Redesigning a two-helix binder for an FlgD/Vpr Ig-like domain-containing protein

The target is an FlgD/Vpr Ig-like domain-containing protein from Thalassotalea, possibly shown here as a single domain.

Target sequence: MARIEPSYITSFTQVVRIDDLLARVLPSPRIEVEDDPLDLKSGVAQMLADTGGRLNEVRGLSGSVAGLGGKRFSSSNMALQASALIGRSLLVKQHIVELENAKEVQGHIELPSKGRHVLVYVQSKQGEIVKIIPLGDMPKGNAFFRWQGDNRHGMPVAPGTYRFIVSAILGSGLASLPVSTFLKIVRVATEPEQQQLELVLENGARISYSPGLLLLEENV

Starting binder, a 65-residue minibinder: DYEVLMQQAINLIEINRELLEFLLEFAETTKDPDAKKSAESLIKEDRKAIRKIIKMYAKIKRASQ

Folding the sequences together gives this model.
Amino acid sequence: MARIEPSYITSFTQVVRIDDLLARVLPSPRIEVEDDPLDLKSGVAQMLADTGGRLNEVRGLSGSVAGLGGKRFSSSNMALQASALIGRSLLVKQHIVELENAKEVQGHIELPSKGRHVLVYVQSKQGEIVKIIPLGDMPKGNAFFRWQGDNRHGMPVAPGTYRFIVSAILGSGLASLPVSTFLKIVRVATEPEQQQLELVLENGARISYSPGLLLLEENV
Amino acid sequence: DYEVLMQQAINLIEINRELLEFLLEFAETTKDPDAKKSAESLIKEDRKAIRKIIKMYAKIKRASQ
């Protein structure tokens, strides 16, 4: 995936620290109220909607847009749409999983033909196979599997890096199947000149955003 | 997830700052008095929105402590 840097939309890797903004706006009295997380979520959702409305009003004000102005607002509108995706997960061809705590991890494989004796190996960073998950015989197509973050003894694994290795017997013999995992979207970066957005995932990977990508992730 | 909400608020600040910069330039250069008046109204709204988003970010950050 290509990396994108905006030229007139502020990059998330720049410049004004949010703590500095807070110091300018809010004096530091202790705020006693613990807000309901649902109220905070609905508040942010309303702010996303209000900003979308102002973008539409500005488009109407400027009339038919050509040149830099049009790219600027198209890029801002796409950035707004992408910002609503933060917190959602994408299914990405990535067999490596970072665990801070033992938890359930979902993986995905696509079988190009009927698979027999399908096995998922969970390997530690040191190369130890900590768990084997037998999936048995599986038809051609998409299959999901789950790992509970445990070793062969049912005990939670240590925090760290793990990888999935999948083997199956296909019509042409023993094969290794590519694995996909879900990665959370944690940030958005924009490139105003190309009007393309990058979704930054929890592992640091960057994926170009487009409306077609959004449709694919909502259907997974 | 408080991190999700904080990132959304940061993005909203950046988008509204970009919008404000455009509106300020447009209000200064337009020759249409009705368009100038509309732009000045939107500038006022956008400044209010930025202040509200910054306050929301502060609320989310405190709630995450």

The structures here are computed models, and whether a mutation helps, hurts or leaves binding alone is also a computed judgment, not a measurement.

Does the F22R variant lose predicted affinity for the target? F22 sits in the binder's first helix, against the target's V58 and F73. Yes, affinity is predicted to drop, and the starting design remains the current lead. R22 reaches the target's L68 and R72 instead, and the binder's E21 loses its salt bridge with R72. The likely problem is a positive charge placed beside the target's own positive R72, where a greasy ring had been.

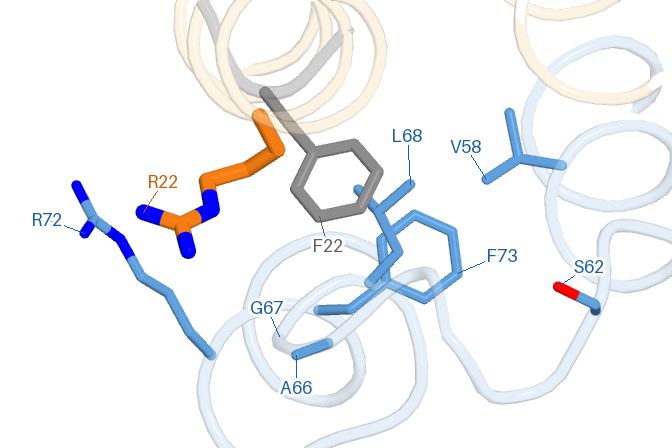
Close-up of F22R with the old side chain in gray, the new one in orange and target residues including V58, L68, R72 and F73 in blue. In every panel, a dashed line is a polar contact in that particular model; a bond that most other predictions lack is treated as absent in the text.

Is A58K an improvement over the current lead? A58 is in the second helix, in slight contact with the target's L22 and L26. No, it is predicted to be on par, so A58 stays. K58 finds no steady partner on the target. A few contacts shift elsewhere, including a new hydrogen bond from the binder's Q8 side chain to the backbone of the target's I86. Position 58 probably contributes little either way.

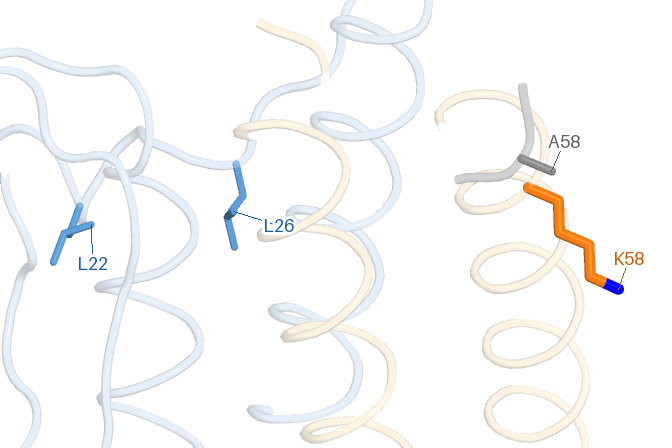
Close-up of A58K with target residues L22 and L26.

Is Y57F expected to enhance affinity or reduce it? Y57, also in the second helix, lies against the target's I18 and L22. The prediction is neither, and the lead is unchanged. F57 keeps I18 but loses L22. The aromatic ring survives the swap, and its hydroxyl had no hydrogen bond to the target in the model, which may be why losing it costs so little.

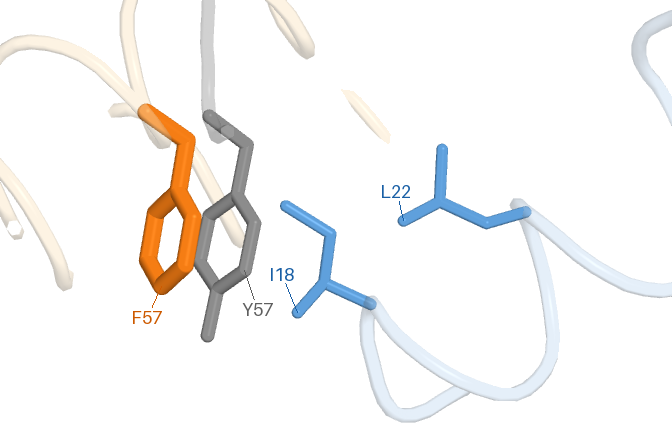
Close-up of Y57F with target residues I18 and L22.

Is the Y57D variant a stronger binder than the current lead? This is the same position, next to the same I18 and L22, but now with a small, charged side chain. No, it is predicted to be far weaker, and Y57 stays. The model finds no reliable placement for this variant, so there are no new contacts to read. Since phenylalanine was tolerated here, the likely trouble is swapping a ring for a negative charge beside greasy target residues.

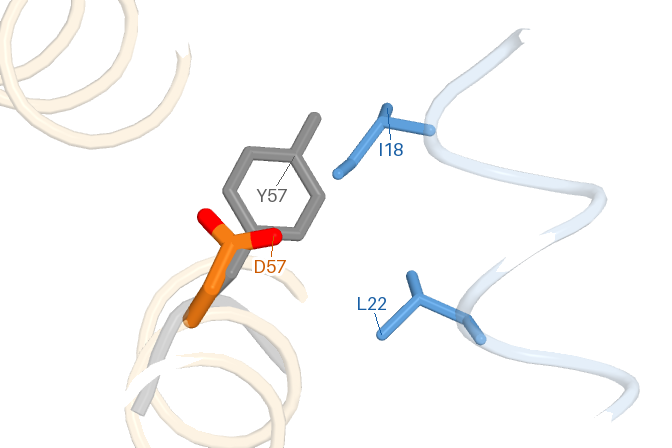
Close-up of Y57D, laid onto the earlier design's pose, with target residues I18 and L22.

Does the double mutation E18R, E21K raise binding? Both glutamates are in the first helix, and both form salt bridges with the target's R72. It doesn't; predicted binding falls sharply, and both glutamates are kept. Again the model offers no dependable pose. Turning two negative charges positive in front of an arginine plausibly replaces attraction with repulsion, though the trial can't say which mutation matters more.

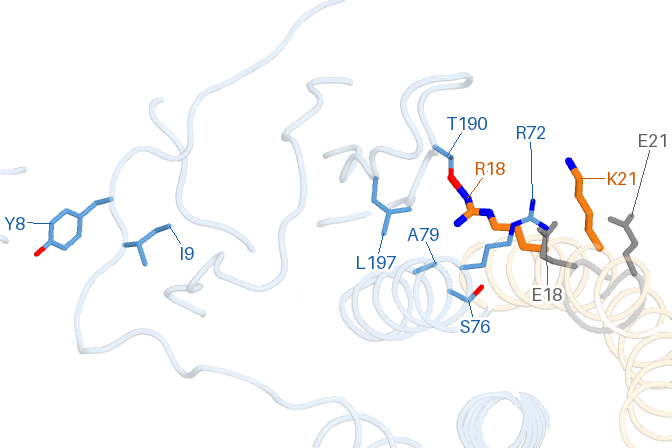
Close-up of E18R and E21K with target residues including R72, S76 and A79.

Does the Y2F, Q8E variant lose affinity? Y2, in the loop before the first helix, touches the target's P37 and L40. Q8, in that helix, rests on V44, and its side chain hydrogen-bonds to the backbone of S83. Yes, a loss is predicted, and neither mutation is carried forward. F2 keeps only L40, while E8 has just light contact with S28, V44 and L48. The whole pose shifts, and the binder's V4 and Q7 both lose the target's I86. The missing Q8 hydrogen bond may contribute, but the two mutations can't be separated.

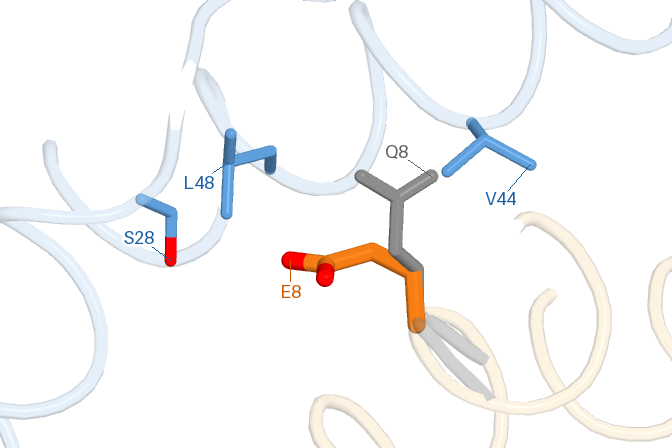
Close-up of Q8E, with the old binder laid onto the new pose and target residues S28, V44 and L48.

Is the E14Y, A63V variant an improvement over the current lead? E14, in the first helix, sits against the target's F12; A63, near the end of the second, grazes L40. No, the prediction puts it level, and the lead stands. Y14 makes only light contact with F12 and V16, and V63 has no steady contact, although the binder's K59 picks up L40. Perhaps neither position matters much, but a small gain and a small loss could also cancel.

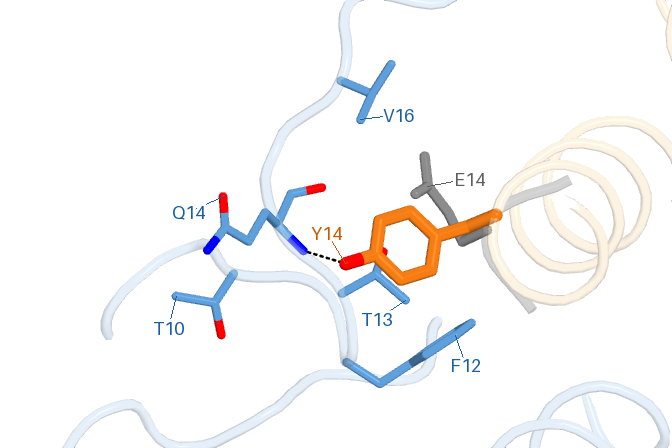
Close-up of E14Y with target residues T10, F12, T13, Q14 and V16.

Is L5F with E18K expected to be affinity-enhancing or affinity-reducing? L5 nestles against the target's L40, K41 and V44, and E18 holds its salt bridge with R72. The expectation is reducing, so both original residues stay. F5 keeps all three of its neighbors, whereas K18 has only slight contact with R72 and no salt bridge. The binder's E25 picks up a salt bridge with R72, evidently without making up the difference. A lysine near R72 is a plausible cost, but F5 can't be cleared of blame.

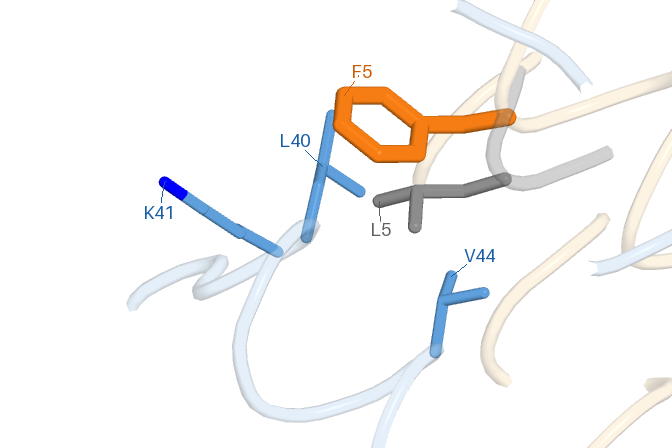
Close-up of L5F with target residues L40, K41 and V44.

Is the V4A, L5E variant a stronger binder than the current lead? V4 touches the target's I86 and G87, and L5 has the L40, K41 and V44 contacts just described. Yes, it is predicted to be stronger, and it becomes the new lead with both mutations. A4 keeps I86, while E5 gives up L40 but gains a salt bridge with K41. The binder's D1 backbone also hydrogen-bonds to K41, and Y2 moves against it. Pairing a negative charge with that lysine probably helps, though V4A may share the credit.

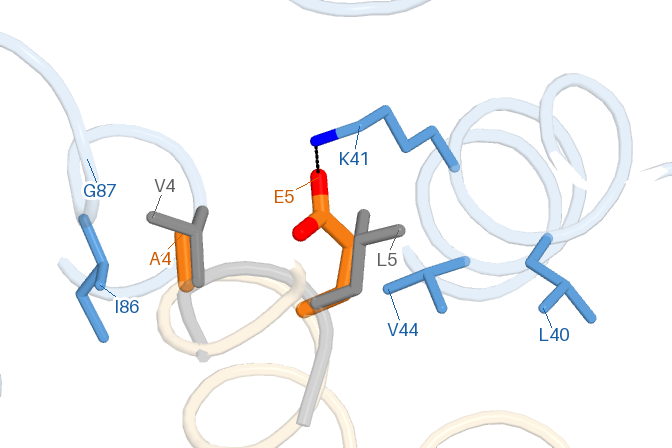
Close-up of V4A and L5E with target residues L40, K41, V44, I86 and G87.

Does A4V together with E18Y raise binding? In the new lead, A4 touches the target's I86, and E18 hydrogen-bonds to S76. It doesn't; predicted binding goes down, and A4 and E18 remain. V4 recovers G87 alongside I86, and Y18 both hydrogen-bonds to R72 and lies against it. On paper those look like gains, so the contacts don't explain the loss. The vanished hydrogen bond to S76 is one possible factor.

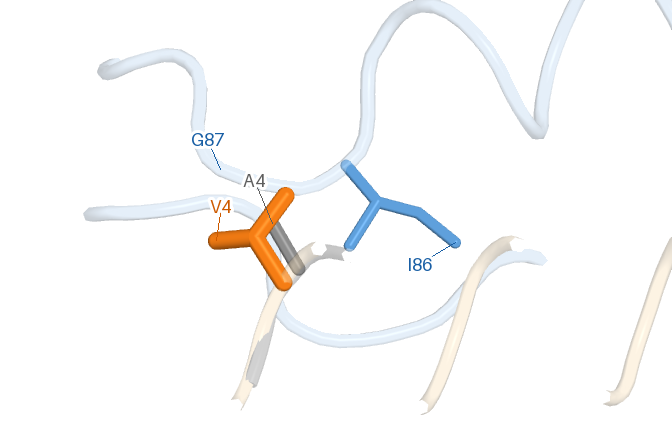
Close-up of A4V with target residues I86 and G87.

Does the N11V variant lose affinity for the target? N11, in the first helix, hydrogen-bonds to the target's S83 and rests against it. No, affinity is predicted to hold steady, and N11 stays in the lead. V11 loses the hydrogen bond but still touches S83 and adds F12. A greasy contact may be making up for a polar one, leaving little net change.

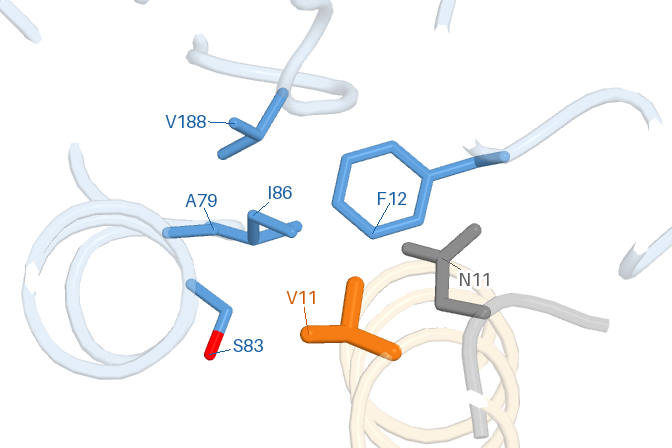
Close-up of N11V with target residues F12, A79, S83, I86 and V188.

Is L19Y an improvement over the current lead? L19 is in the first helix, packed against the target's L55 and V58. No, it's predicted to be a large step backward, and L19 is retained. The model can't place this variant with confidence, so its contacts are unknown. Tyrosine is bulkier than leucine and carries a polar hydroxyl, so it may simply not suit this greasy spot.

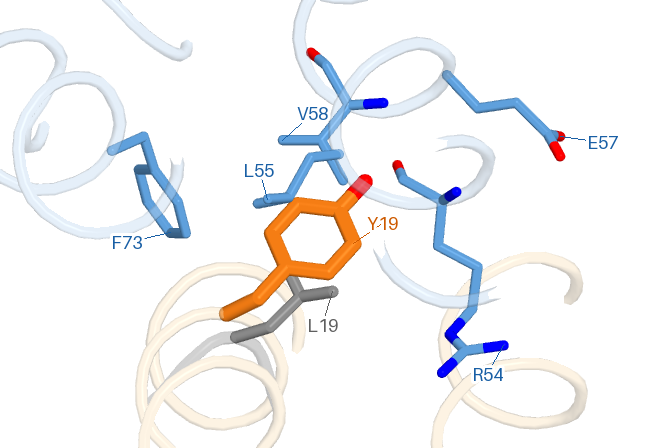
Close-up of L19Y, laid onto the earlier design's pose, with target residues R54, L55, E57, V58 and F73.

Is the L12H, D46N variant expected to gain affinity or lose it? L12, in the first helix, fits against the target's M47, L48 and T51. D46, in the second, forms a salt bridge with R54. A large loss is expected, and the lead is untouched. No trustworthy pose emerges. Histidine is a more polar fit for the greasy side of that site, and asparagine lacks the charge to pair with R54. Either could be responsible, or both.

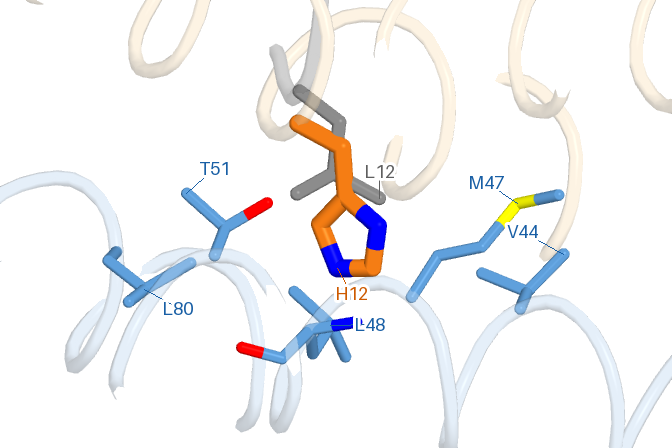
Close-up of L12H, laid onto the earlier design's pose, with target residues V44, M47, L48, T51 and L80.

Is the M56I variant a stronger binder than the current lead? M56, in the second helix, spreads over the target's L40, G43, V44 and M47. No, the two are predicted to be equivalent, and M56 stays. I56 touches only G43, so a good deal of contact disappears without a predicted penalty. The contacts don't explain that. The safest reading is that another greasy side chain is tolerated here.

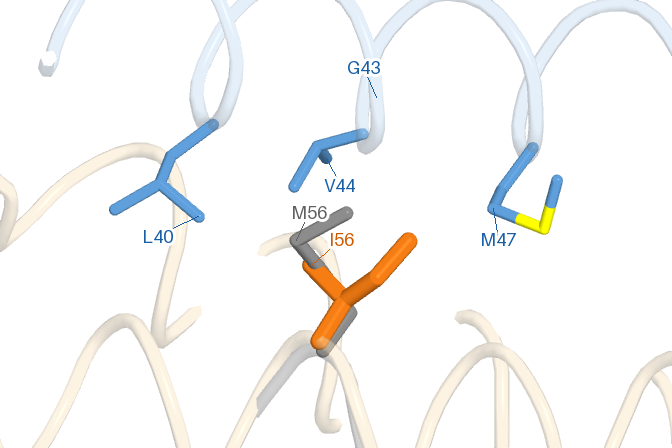
Close-up of M56I, with the old binder laid onto the new pose and target residues L40, G43, V44 and M47.

Does L19I raise binding? This returns to the leucine beside the target's L55 and V58, keeping it greasy and changing only its shape. It does, according to the prediction, and I19 joins A4 and E5 in the new lead. I19 itself keeps L55 and loses V58, so its own contacts don't account for the gain. The pose shifts, though: the binder's N11 now meets F12, I13 meets L21, and F22 meets L61. The benefit may come from that resettling.

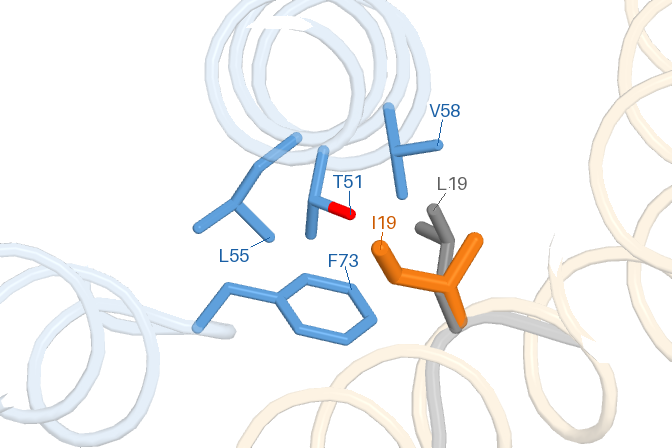
Close-up of L19I, with the old binder laid onto the new pose and target residues T51, L55, V58 and F73.

Does the E5L, E21A variant lose affinity? E5 has its salt bridge with the target's K41, and E21 now has one with R24. Yes, a loss is predicted, and both glutamates stay. L5 regains L40 and keeps K41 and V44, but A21 has no steady contact. The binder's D1 gains a salt bridge with K184, while Y2 loses K41. Giving up two charge pairs is the likely cost, with no way to split it between them.

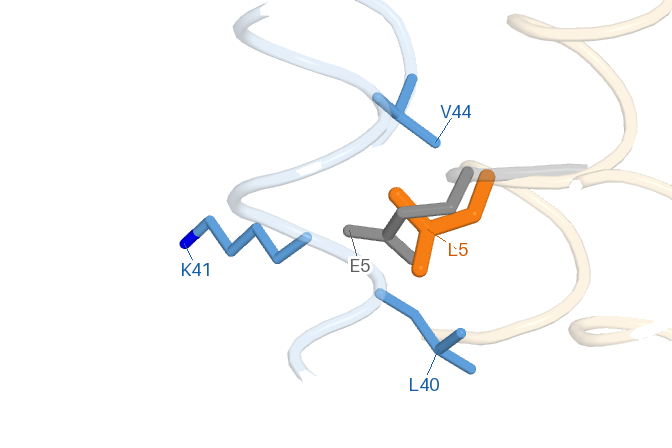
Close-up of E5L with target residues L40, K41 and V44.

Is A4N with I10L an improvement over the current lead? A4 touches the target's I86, and I10, one helix position among the greasy ones, touches I9. No, it is predicted to be far worse, and neither mutation is kept. N4 still reaches I86, but L10 has no steady contact, and N11 loses F12. The lost greasy contact at I9 may matter, yet it seems small for so large a drop, and the polar N4 could be involved too.

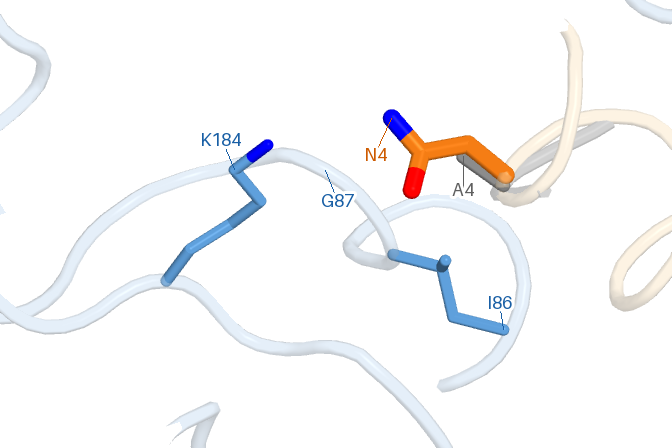
Close-up of A4N with target residues I86, G87 and K184.

The overall best is therefore the lead carrying V4A, L5E and L19I, predicted to bind far better than the starting design.

Final binder: DYEAEMQQAINLIEINREILEFLLEFAETTKDPDAKKSAESLIKEDRKAIRKIIKMYAKIKRASQ

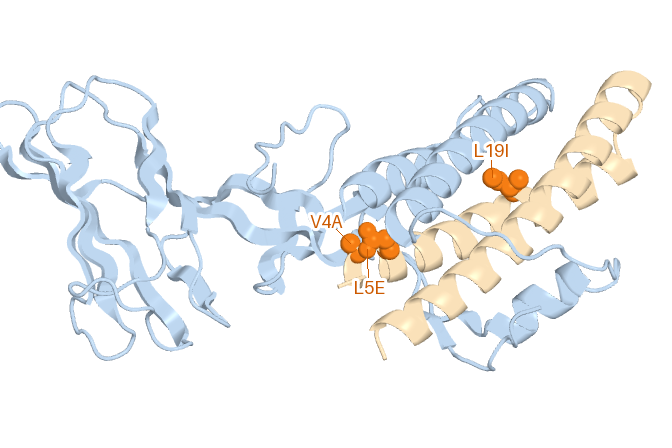
The whole final complex, with the target in pale blue, the binder in pale orange and the side chains that differ from the start as orange spheres.

What does this target want from a binder? The predictions favor a greasy core edged with well-placed negative charge. In the first helix, L12 sits over the target's M47 and L48, I19 meets L55, and F22 meets V58, L61 and F73. Position 19 is choosy: isoleucine is favored over leucine, and tyrosine is strongly disfavored. An arginine at 22 is also disfavored. In the second helix, position 57 wants an aromatic ring beside I18. Tyrosine and phenylalanine score alike, while aspartate is a severe loss. Position 56 accepts methionine or isoleucine.

Around that core, the target offers positive charges. The predictions favor glutamate at 5, facing K41, and at 21, facing R24 in the final model. They also favor keeping glutamate at 18, near S76 and R72. Every replacement tried at 18 or 21 came out worse, but always alongside another mutation, so their separate weights are uncertain. The same caution applies to alanine at 4, L12, D46 with its salt bridge to R54, and Q8 with its hydrogen bond to S83.

What to avoid is clearer: added positive charge near R72, and charge in the greasy pocket around I18. Positions 11 and 58 tolerate the single changes tried, and 14 and 63 tolerate theirs together, so they look like freer places to vary.